# Side-chain swaps in a minibinder against a Eubacteriales HTH araC/xylS-type protein

An isoleucine close to the end of the target chain formed a hydrophobic focus for the starting design, a helical minibinder of 91 residues. The target was an HTH araC/xylS-type domain-containing protein from Eubacteriales.

Target sequence: MENVLLLRDNASGRKYSDILLKAKSYITENYMQEDMSLNRLASHVNMSPSYFSSVFSQESGMTFVEYLTEVRMDKAKELLMCSNQKTSEIGYQVGYKDSHYFNYIFKKTQKCSPKEYRLRGKKVPEINLLQKISNI

Starting binder sequence: SRIERIMRRMNSLMDRIERTIPALEAARAAGARRALRRARDRLLSLVRQLFKAKRELDVEADNAPPEYDDQLDRAYDRFLRVARMANVVAS

Computed backbone of the complex, before any changes:
Amino acid sequence: MENVLLLRDNASGRKYSDILLKAKSYITENYMQEDMSLNRLASHVNMSPSYFSSVFSQESGMTFVEYLTEVRMDKAKELLMCSNQKTSEIGYQVGYKDSHYFNYIFKKTQKCSPKEYRLRGKKVPEINLLQKISNI
Amino acid sequence: SRIERIMRRMNSLMDRIERTIPALEAARAAGARRALRRARDRLLSLVRQLFKAKRELDVEADNAPPEYDDQLDRAYDRFLRVARMANVVAS
């Protein structure tokens, strides 16, 4: 009994792992489309939306929306560092129709604005600077 | 607007920092200890005020309309450049 259940669990796990890889590939290719949705993705892998949502969460450890947001934010961060595009244009390019919503989500997930993110890595910590000046 | 007032204040502080740095360097090169101390104390005060204004800008930028994007990008870029200039002179 337990061996049969374990074998079926292993086969199901490999099937779900393959479905997850297909789903992530589809998201990687389509994240920039504003109408990217759970329904589109579920259809792509030939599953109902509710069943796919459960499988995706189980196998990836996060919801579809969380994963899509992560992919979009990773691309937004790349564009912020490697281009001179306006922050509003970057929002549209990564799949947000509303630049205010993009700014909100970016700040919520990245803990700083897109403008601040672009300038990160060049920061001079205030306390260290004040200490250095005082020692002149 | 409030965001514009803060950016004007920051620009004024940065202008003063940029003028103070050559005076500090000249006093150091000349061994003019009183002038060096005065320039150092001025730079310290200006940098402290600049960082305070930057924190105020951060609060206002969170809710700023998108038409401020270019102005904010320029203000943050200049802030980082001036802070790095001050850091170099203090090193």
């Amino acid at each position: 009994m337990e061996n049969v259940l374990l074998l079926r669990d292993n086969a199901s796990g490999r099937k779900y792992s393959d479905i997850l890889l297909k789903a992530k590939s589809y998201i990687t290719e389509n994240y920039m489309q504003e109408d990217m949705s759970l329904n589109r993705l579920a259809s792509h892998v030939n599953m109902s939306p509710s069943y796919f949502s459960s499988v995706f969460s189980q196998e990836s450890g996060m919801t579809f929306v969380e994963y899509l947001t992560e992919v979009r934010m990773d691309k937004a961060k790349e564009l912020l560092m490697c281009s001179n595009q306006k922050t509003s244009e970057i929002g549209y390019q990564v799949g947000y129709k509303d630049s205010h919503y993009f700014n909100y989500i970016f700040k919520k997930t990245q803990k700083c604005s897109p403008k601040e993110y672009r300038l990160r890595g060049k920061k001079v910590p205030e306390i260290n600077l004040l200490q250095k000046i005082s020692n002149i | 607007s409030r965001i514009e007032r803060i950016m004007r204040r920051m620009n004024s502080l940065m202008d003063r920092i940029e003028r103070t740095i050559p005076a500090l360097e000249a006093a150091r090169a000349a061994g003019a200890r009183r002038a060096l101390r005065r320039a150092r104390d001025r730079l310290l005060s200006l940098v402290r005020q600049l960082f305070k204004a930057k924190r105020e800008l951060d609060v206002e930028a969170d809710n700023a309309p998108p038409e401020y994007d270019d102005q904010l990008d320029r203000a943050y870029d200049r802030f980082l450049r001036v802070a790095r200039m001050a850091n170099v002179v203090a090193s």

That isoleucine, target I133, lay against R40, L43, L44 and V47 of binder helix 2 and A90 of binder helix 3. Farther along, binder F51, Y76 and L80 met target L129, L119 and K122, respectively, while binder R55 and D69 formed salt bridges with target E126 and K115.

All structures and effects on binding were computed rather than measured, and are best read as plausible estimates. A script chose the swaps, and each candidate was built on and compared with the current lead, the best design up to that point.

## 1. L44Y+K54Q

Against the target, the L44Y+K54Q candidate was predicted to perform better than the starting design. On binder helix 2, Y44 kept the leucine's contacts with target L130 and I133 and also reached S134. Binder K54 had lacked a steady partner, whereas Q54 rested against target L119 and hydrogen-bonded to K123. Binder F79 also gained contact with those two residues. The broader ring and the removal of a positive charge near a target lysine may each have helped. Both swaps were carried forward.

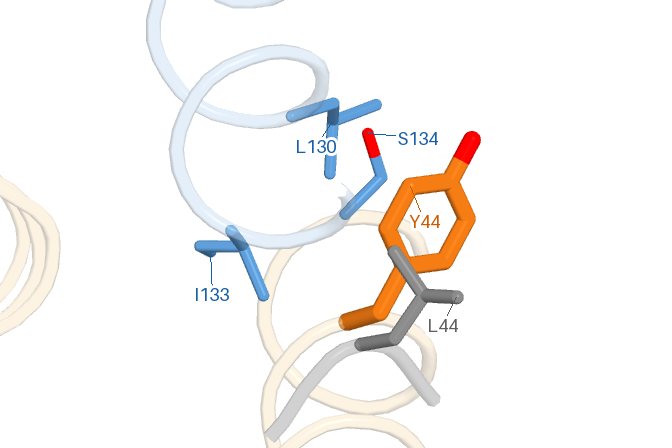
L44Y with target L130, I133 and S134, showing the old side chain in gray, the new one in orange and the target residues in blue. Here and below, any dashes link polar atoms that lie close in one sampled model; the text follows the consensus of the predictions, so the two can differ.

## 2. R40K+D58N

Versus the current lead, R40K+D58N was predicted to bind worse. On binder helix 2, K40 retained contact with target I133, S134 and I136 and added a hydrogen bond to the S134 backbone. Binder N58 stayed against target E116 without the aspartate's like charge. These changes looked benign, so the cost may have arisen elsewhere: binder Q54, F79 and L80 all lost interactions with target K123.

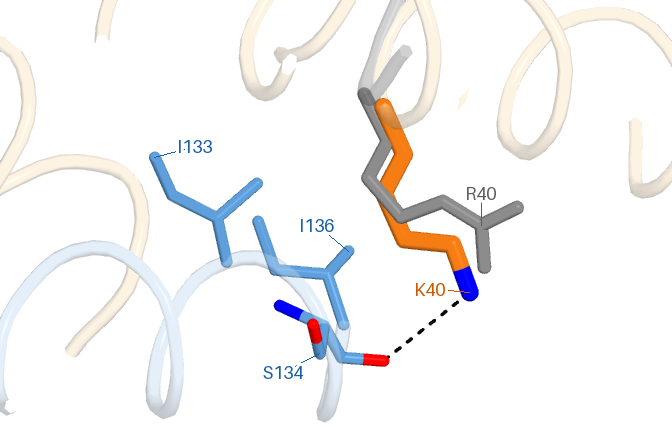
R40K beside target I133, S134 and I136.

## 3. L24A+R48H+Y76F+L80E

Under L24A+R48H+Y76F+L80E, predicted affinity fell sharply, and no reliable complex emerged. In the current lead, binder L24 touched target I136, binder R48 met target L130, and binder Y76 and L80 shared target L119. Shortening one leucine and replacing the other with a charged residue plausibly weakened separate hydrophobic patches, although no single swap could be blamed.

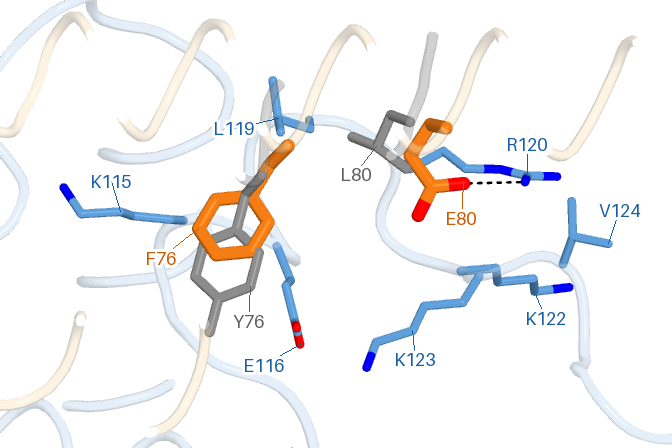
L80E and Y76F with target K115, E116, L119, R120, K122, K123 and V124.

## 4. L36V+R40Y+D70E+D73Y

Within the binding region, L36V+R40Y+D70E+D73Y strongly disfavored modelled binding. The binder could not be placed with confidence, leaving the new contacts unknown. Previously, L36 and R40 on its helix 2 had covered target I136, while D70 and D73 on its helix 3 had paired with target K86 and K115. The swaps may therefore have disturbed both packing and charge pairing.

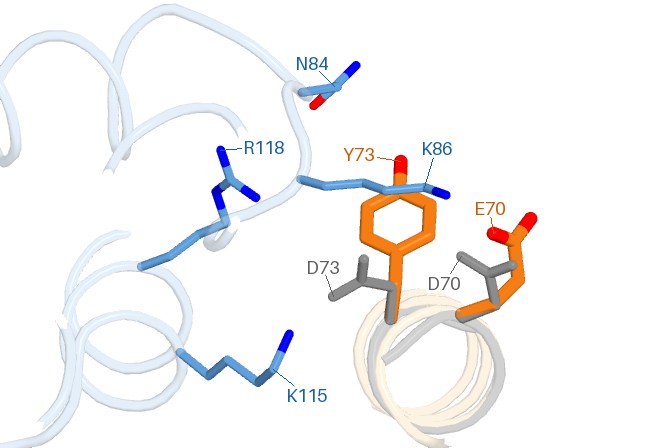
D73Y and D70E, laid onto the earlier design's pose, with target N84, K86, K115 and R118.

## 5. R40M+L43F+D58Y+D70M

The R40M+L43F+D58Y+D70M candidate was predicted to perform far worse than the current lead, and its bound position was uncertain. Binder R40 and L43 had contacted target I133, and binder D58 had lain against target E116. Methionine could not preserve the salt bridge from binder D70 to target K86, and the new aromatic rings may have crowded the interface.

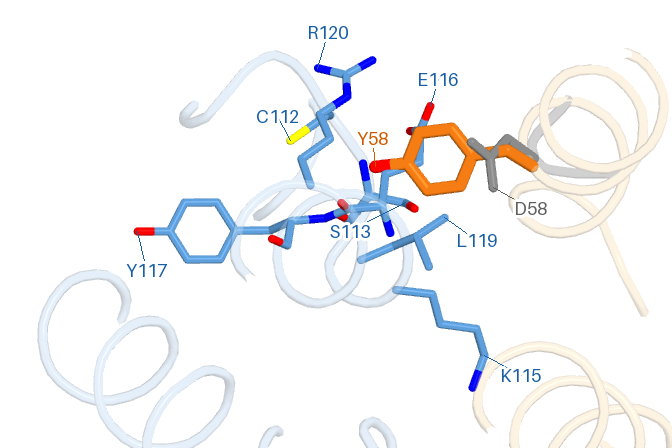
D58Y, laid onto the earlier design's pose, with target C112, S113, K115, E116, Y117, L119 and R120.

## 6. L80K

Compared with the current lead, L80K was expected to bind worse. On binder helix 3, the leucine had nestled among target L119, K122 and K123. Lysine kept the first two contacts but lost K123, and a new hydrogen bond from binder D69 to target S88 did not make up the difference. This site probably suited a nonpolar residue, which can lie along the hydrocarbon stems of lysines without repelling their charged tips.

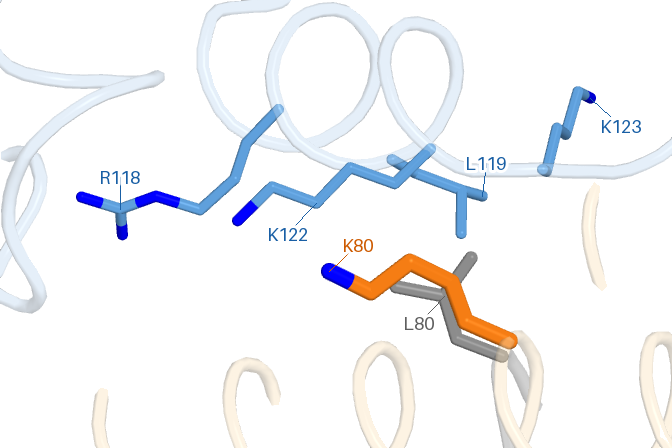
L80K among target R118, L119, K122 and K123.

## 7. D73Y

With D73Y, computed affinity went down. The aspartate on binder helix 3 had formed a salt bridge with target K115. Tyrosine instead hydrogen-bonded to the backbone of target N84 and leaned on R118, while binder Q54 lost its hold on target L119 and K123. The new contacts were apparently worth less than those surrendered. The decline was milder than in candidate 4, suggesting that the other swaps there had added to the damage.

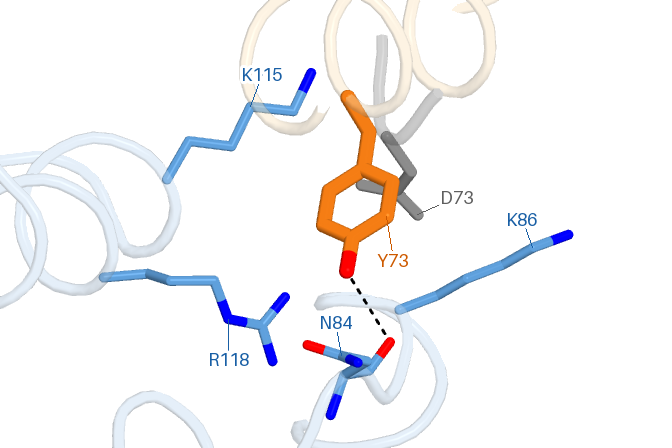
D73Y with target N84, K86, K115 and R118.

## 8. D62E+L72I+D77L+A83T

Together, D62E+L72I+D77L+A83T favored predicted binding. On binder helix 2, E62 kept the salt bridge to target K107, and in this model neither it nor binder D58 held its charge close to target E116. On binder helix 3, L77 reached target N84 and R118, where aspartate had made no steady contact. Binder I72 stayed against target K115, binder T83 only grazed target V124 and L129, and binder D73 gained a hydrogen bond to the backbone of target T87. Added packing and eased repulsion were both possible causes. All four swaps entered the current lead.

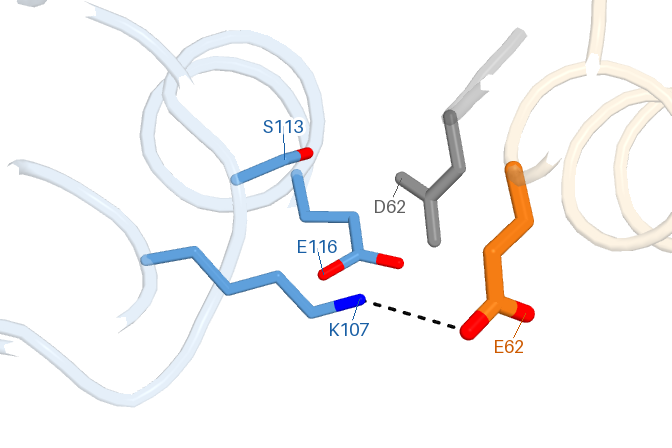
D62E with target K107, S113 and E116.

## 9. Q54N+A86F

Against the target, Q54N+A86F was modelled to perform far worse than the current lead. Binder N54, one methylene shorter than glutamine, lost both the contact with target L119 and the hydrogen bond to K123. On binder helix 3, F86 touched target I133 as well as L129, but binder Y44, L77 and F79 each gave up some packing. Either insufficient reach at position 54 or excess bulk at position 86 could have been responsible.

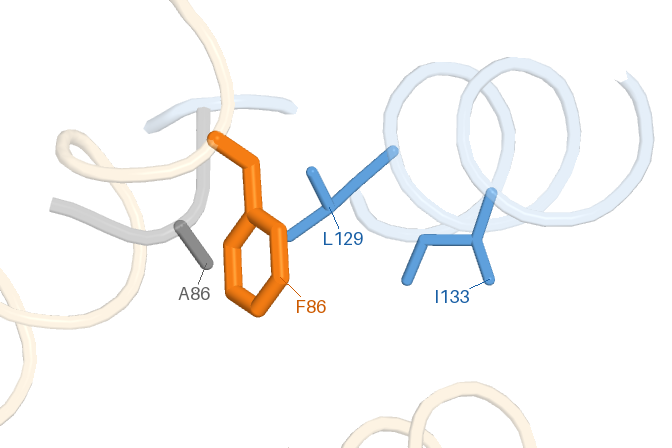
A86F beside target L129 and I133.

## 10. N87L+S91N

Versus the current lead, N87L+S91N was predicted to bind better. On binder helix 3, L87 kept contact with target V124 and L129 and exchanged a hydrogen bond to K132 for packing. Binder N91, in the terminal loop, supplied a hydrogen bond to that lysine, which serine had only brushed. The pair seemed to divide the work, placing a nonpolar side chain on the hydrophobic patch while preserving a polar partner for the lysine. Both swaps were kept.

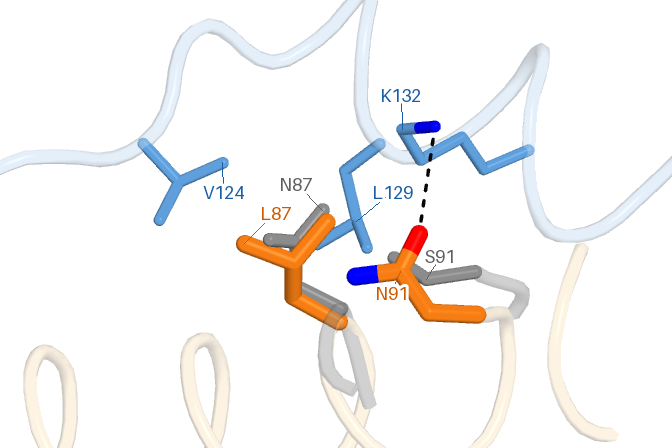
N87L and S91N with target V124, L129 and K132.

## 11. F51K+L80Q

Under F51K+L80Q, expected affinity dropped steeply, with no dependable binding arrangement. Binder F51 had rested on target K123, E126 and L129, and binder L80 on target L119, K122 and K123. Making both positions polar probably stripped hydrophobic cover from the middle of the interface, and the new lysine may also have repelled target K123.

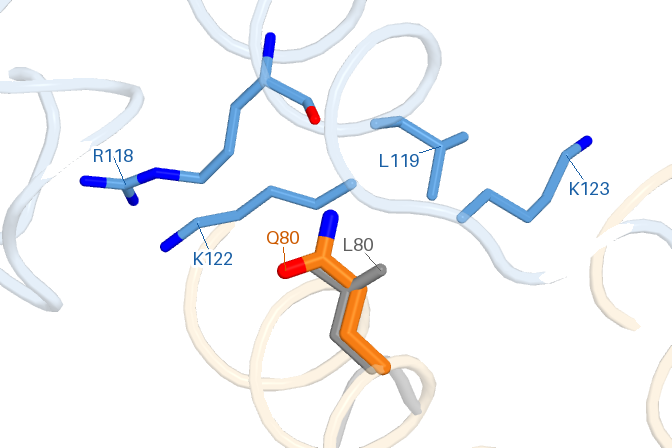
L80Q, laid onto the earlier design's pose, with target R118, L119, K122 and K123.

## 12. L36G+D70E+L80R+L87E

The combination L36G+D70E+L80R+L87E strongly disfavored computed binding. Binder G36 lost target I136, and binder E70 lost the salt bridge to target K86 despite retaining its charge. Binder R80 only skimmed target L119 and K122. Binder E87 gained a salt bridge with target K132 but left L129. One new charge pair apparently could not offset such widespread losses, and glycine may also have destabilized binder helix 2.

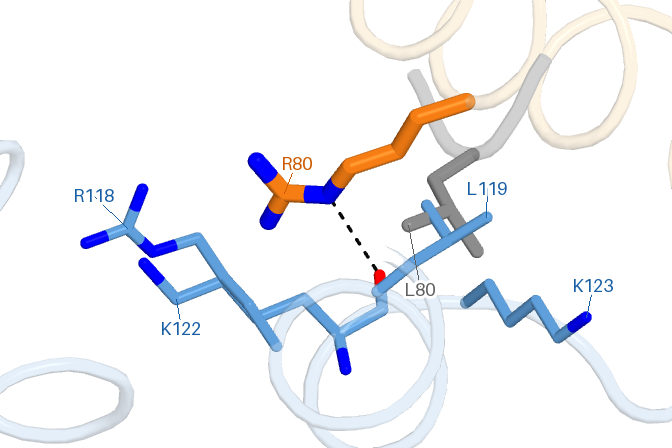
L80R with target R118, L119, K122 and K123.

## 13. L24F+L80K

The L24F+L80K candidate was predicted to fare far worse than the current lead. On binder helix 1, F24 still touched target I136. Binder K80, however, traded its packing on target L119, K122 and K123 for a hydrogen bond to the R118 backbone, and binder F51 lost target K123 and L129. This agreed with candidate 6, although the larger decline could have reflected L24F or the changed background.

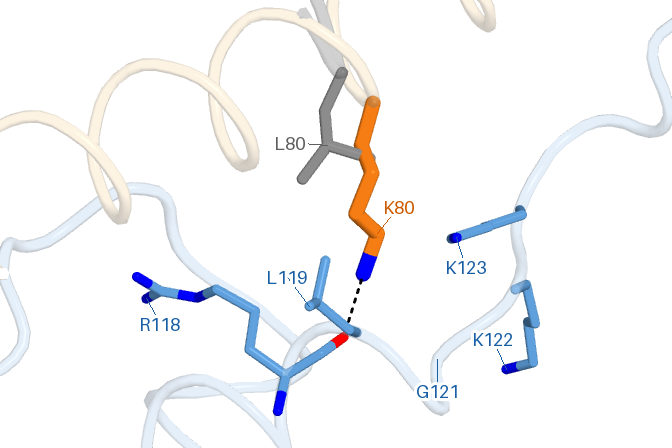
L80K with target R118, L119, G121, K122 and K123.

## 14. A75V

Relative to the current lead, A75V was computed to bind better. Neither alanine nor valine at this position on binder helix 3 made steady contact with the target, so the contacts did not explain the gain. An effect on packing within the binder was one possibility. The swap was carried forward.

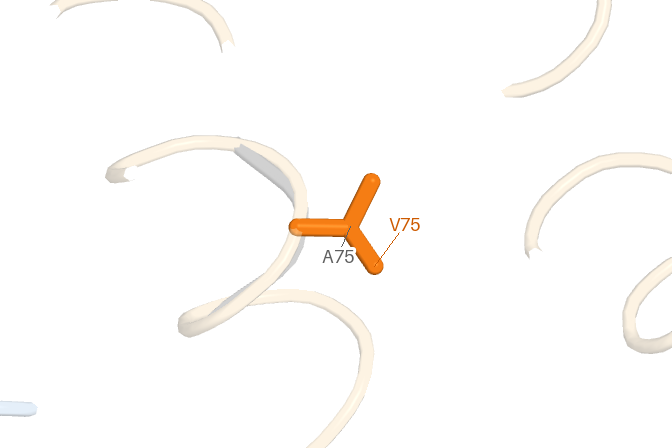
A75V, with no target residue close enough to be drawn.

## 15. F51W+D69E

With F51W+D69E, predicted affinity went down markedly. Binder W51 touched target K123, E126 and L129, as phenylalanine had. Binder E69 kept the salt bridge to target K115 and gained a hydrogen bond to H100, but lost a backbone hydrogen bond with K115. These modest changes did not readily account for so large a decline, though one or both positions may have been sensitive to size.

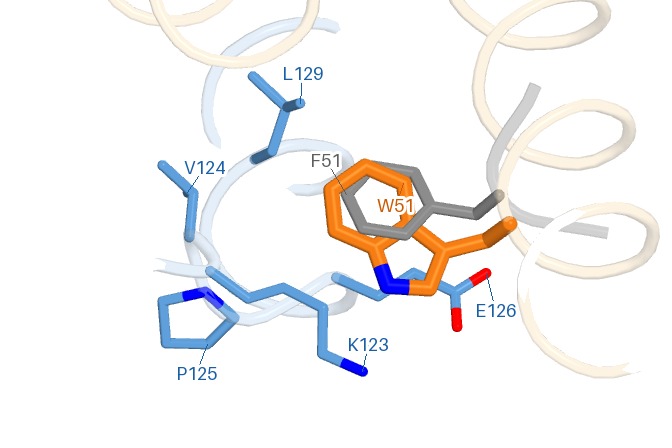
F51W with target K123, V124, P125, E126 and L129.

## 16. D73H+F79Y

On binder helix 3, D73H+F79Y strongly disfavored modelled binding. Binder H73 still touched target K115 but lacked the aspartate's salt bridge to it and hydrogen bonds to target T87. Binder Y79 lost the phenylalanine's contacts with target L119 and K123, and binder Q54 and E62 also lost interactions. As in candidate 7, removing the carboxylate at position 73 probably carried a cost, although F79Y may have contributed.

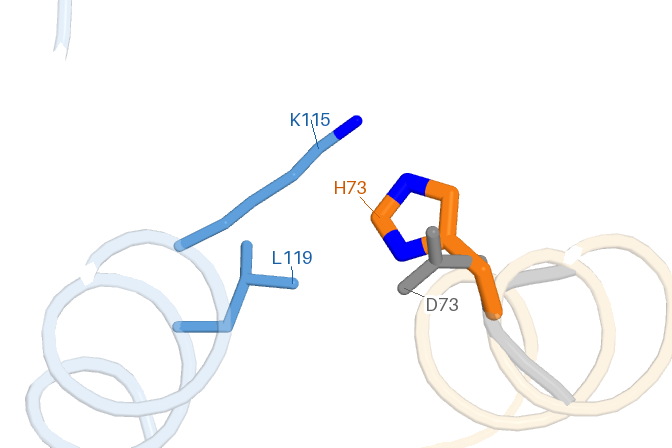
D73H with target K115 and L119, the old binder laid onto the new pose.

## 17. R40H+V47M+D69W+N91W

Against the target, R40H+V47M+D69W+N91W was expected to perform far worse than the current lead. Binder H40 and M47 kept their predecessors' partners, with histidine adding hydrogen bonds to the backbone of target I133 and S134. Binder W69 left target K115 for H100 and N103, and binder W91 touched target K132 without hydrogen-bonding to it. Binder L36 and Y44 also lost some packing. Depriving both target lysines of polar partners may have outweighed the gains.

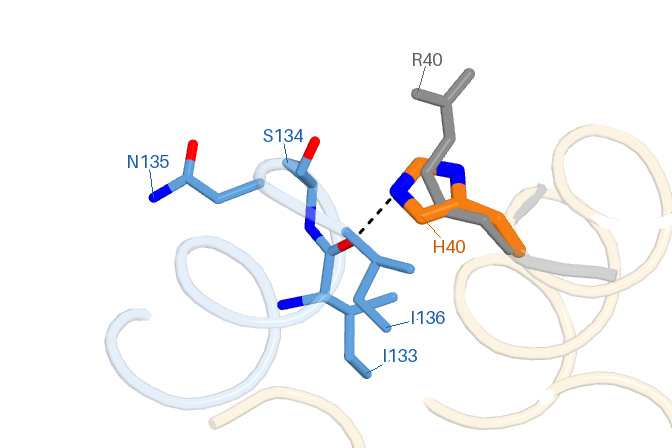
R40H with target I133, S134, N135 and I136.

## 18. D69W

Versus the current lead, D69W alone was predicted to bind worse. On binder helix 3, tryptophan lay against target S99, H100 and N103, giving up the salt bridge and backbone hydrogen bond with K115. Together with candidate 15, this suggested that both the charge and the compact shape of aspartate suited the site. D69W alone did not reproduce the larger decline of candidate 17.

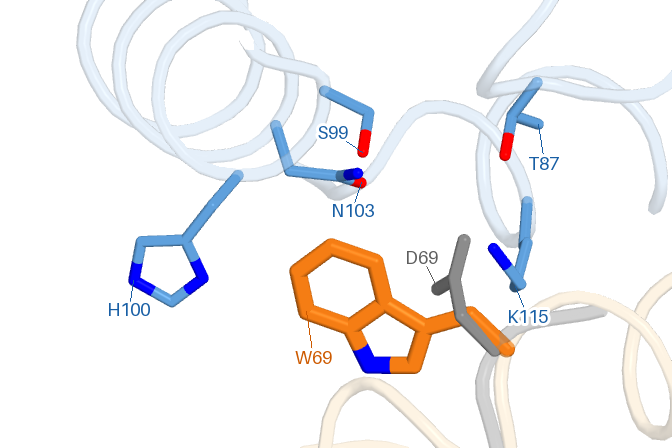
D69W with target T87, S99, H100, N103 and K115.

## 19. L24E+P66A

Under L24E+P66A, computed affinity fell sharply, and the binder adopted a different pose. Binder L24 had rested on target I136, while binder P66, on helix 3, had only grazed target H100. Neither replacement made steady contact. A charge was probably a poor match for the isoleucine, although removing proline could also have altered the binder's backbone.

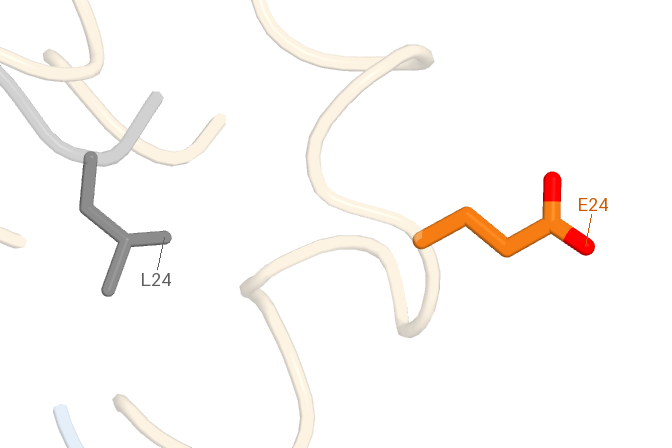
L24E, with the old binder laid onto the new pose and no target residue close enough to be drawn.

## The resulting design

Candidate 14 was the best overall and was predicted to bind far better than the starting design, with a confidently modelled interface. It carried L44Y+K54Q+D62E+L72I+A75V+D77L+A83T+N87L+S91N.

Final binder sequence: SRIERIMRRMNSLMDRIERTIPALEAARAAGARRALRRARDRLYSLVRQLFKAQRELDVEAENAPPEYDDQIDRVYLRFLRVTRMALVVAN

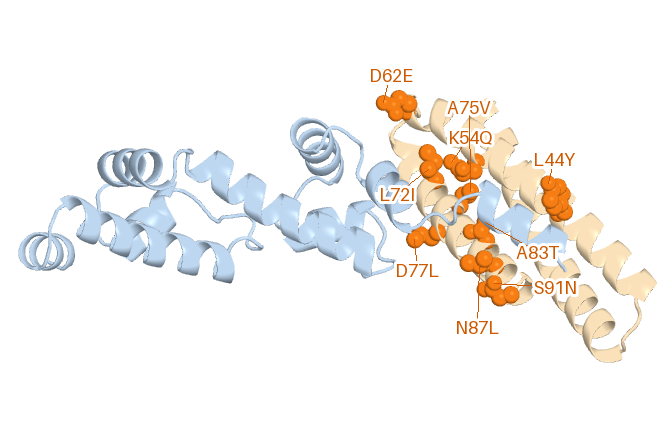
The whole final complex, with the target in pale blue, the binder in pale orange and the side chains that differ from the start as orange spheres.

## What the predictions favored

The predictions favored largely nonpolar cover over target V124, L129, L130, I133 and I136, supplied by binder L24, L36, L43, Y44, V47, F51, A86, L87 and A90, with R40 alongside. Around target L119 and K123, they favored leucine at binder position 80, accompanied by F79 and a glutamine at 54 long enough to hydrogen-bond.

Target K115 was best served by aspartates at binder positions 69 and 73, while binder E62, D70 and N91 provided polar partners for target K107, K86 and K132. Single swaps supported the preferences for binder D69, D73, L80 and the non-contacting V75. The other retained swaps, including D77L, were favored only in combination.

The predictions argued against polar or charged residues at binder position 80 and against aromatic replacements for the aspartates at 69 and 73, even when these made new contacts. Less directly, they also discouraged placing charges at binder positions 24 and 51, shortening the side chain at 54, or adding bulk at 51 and 86.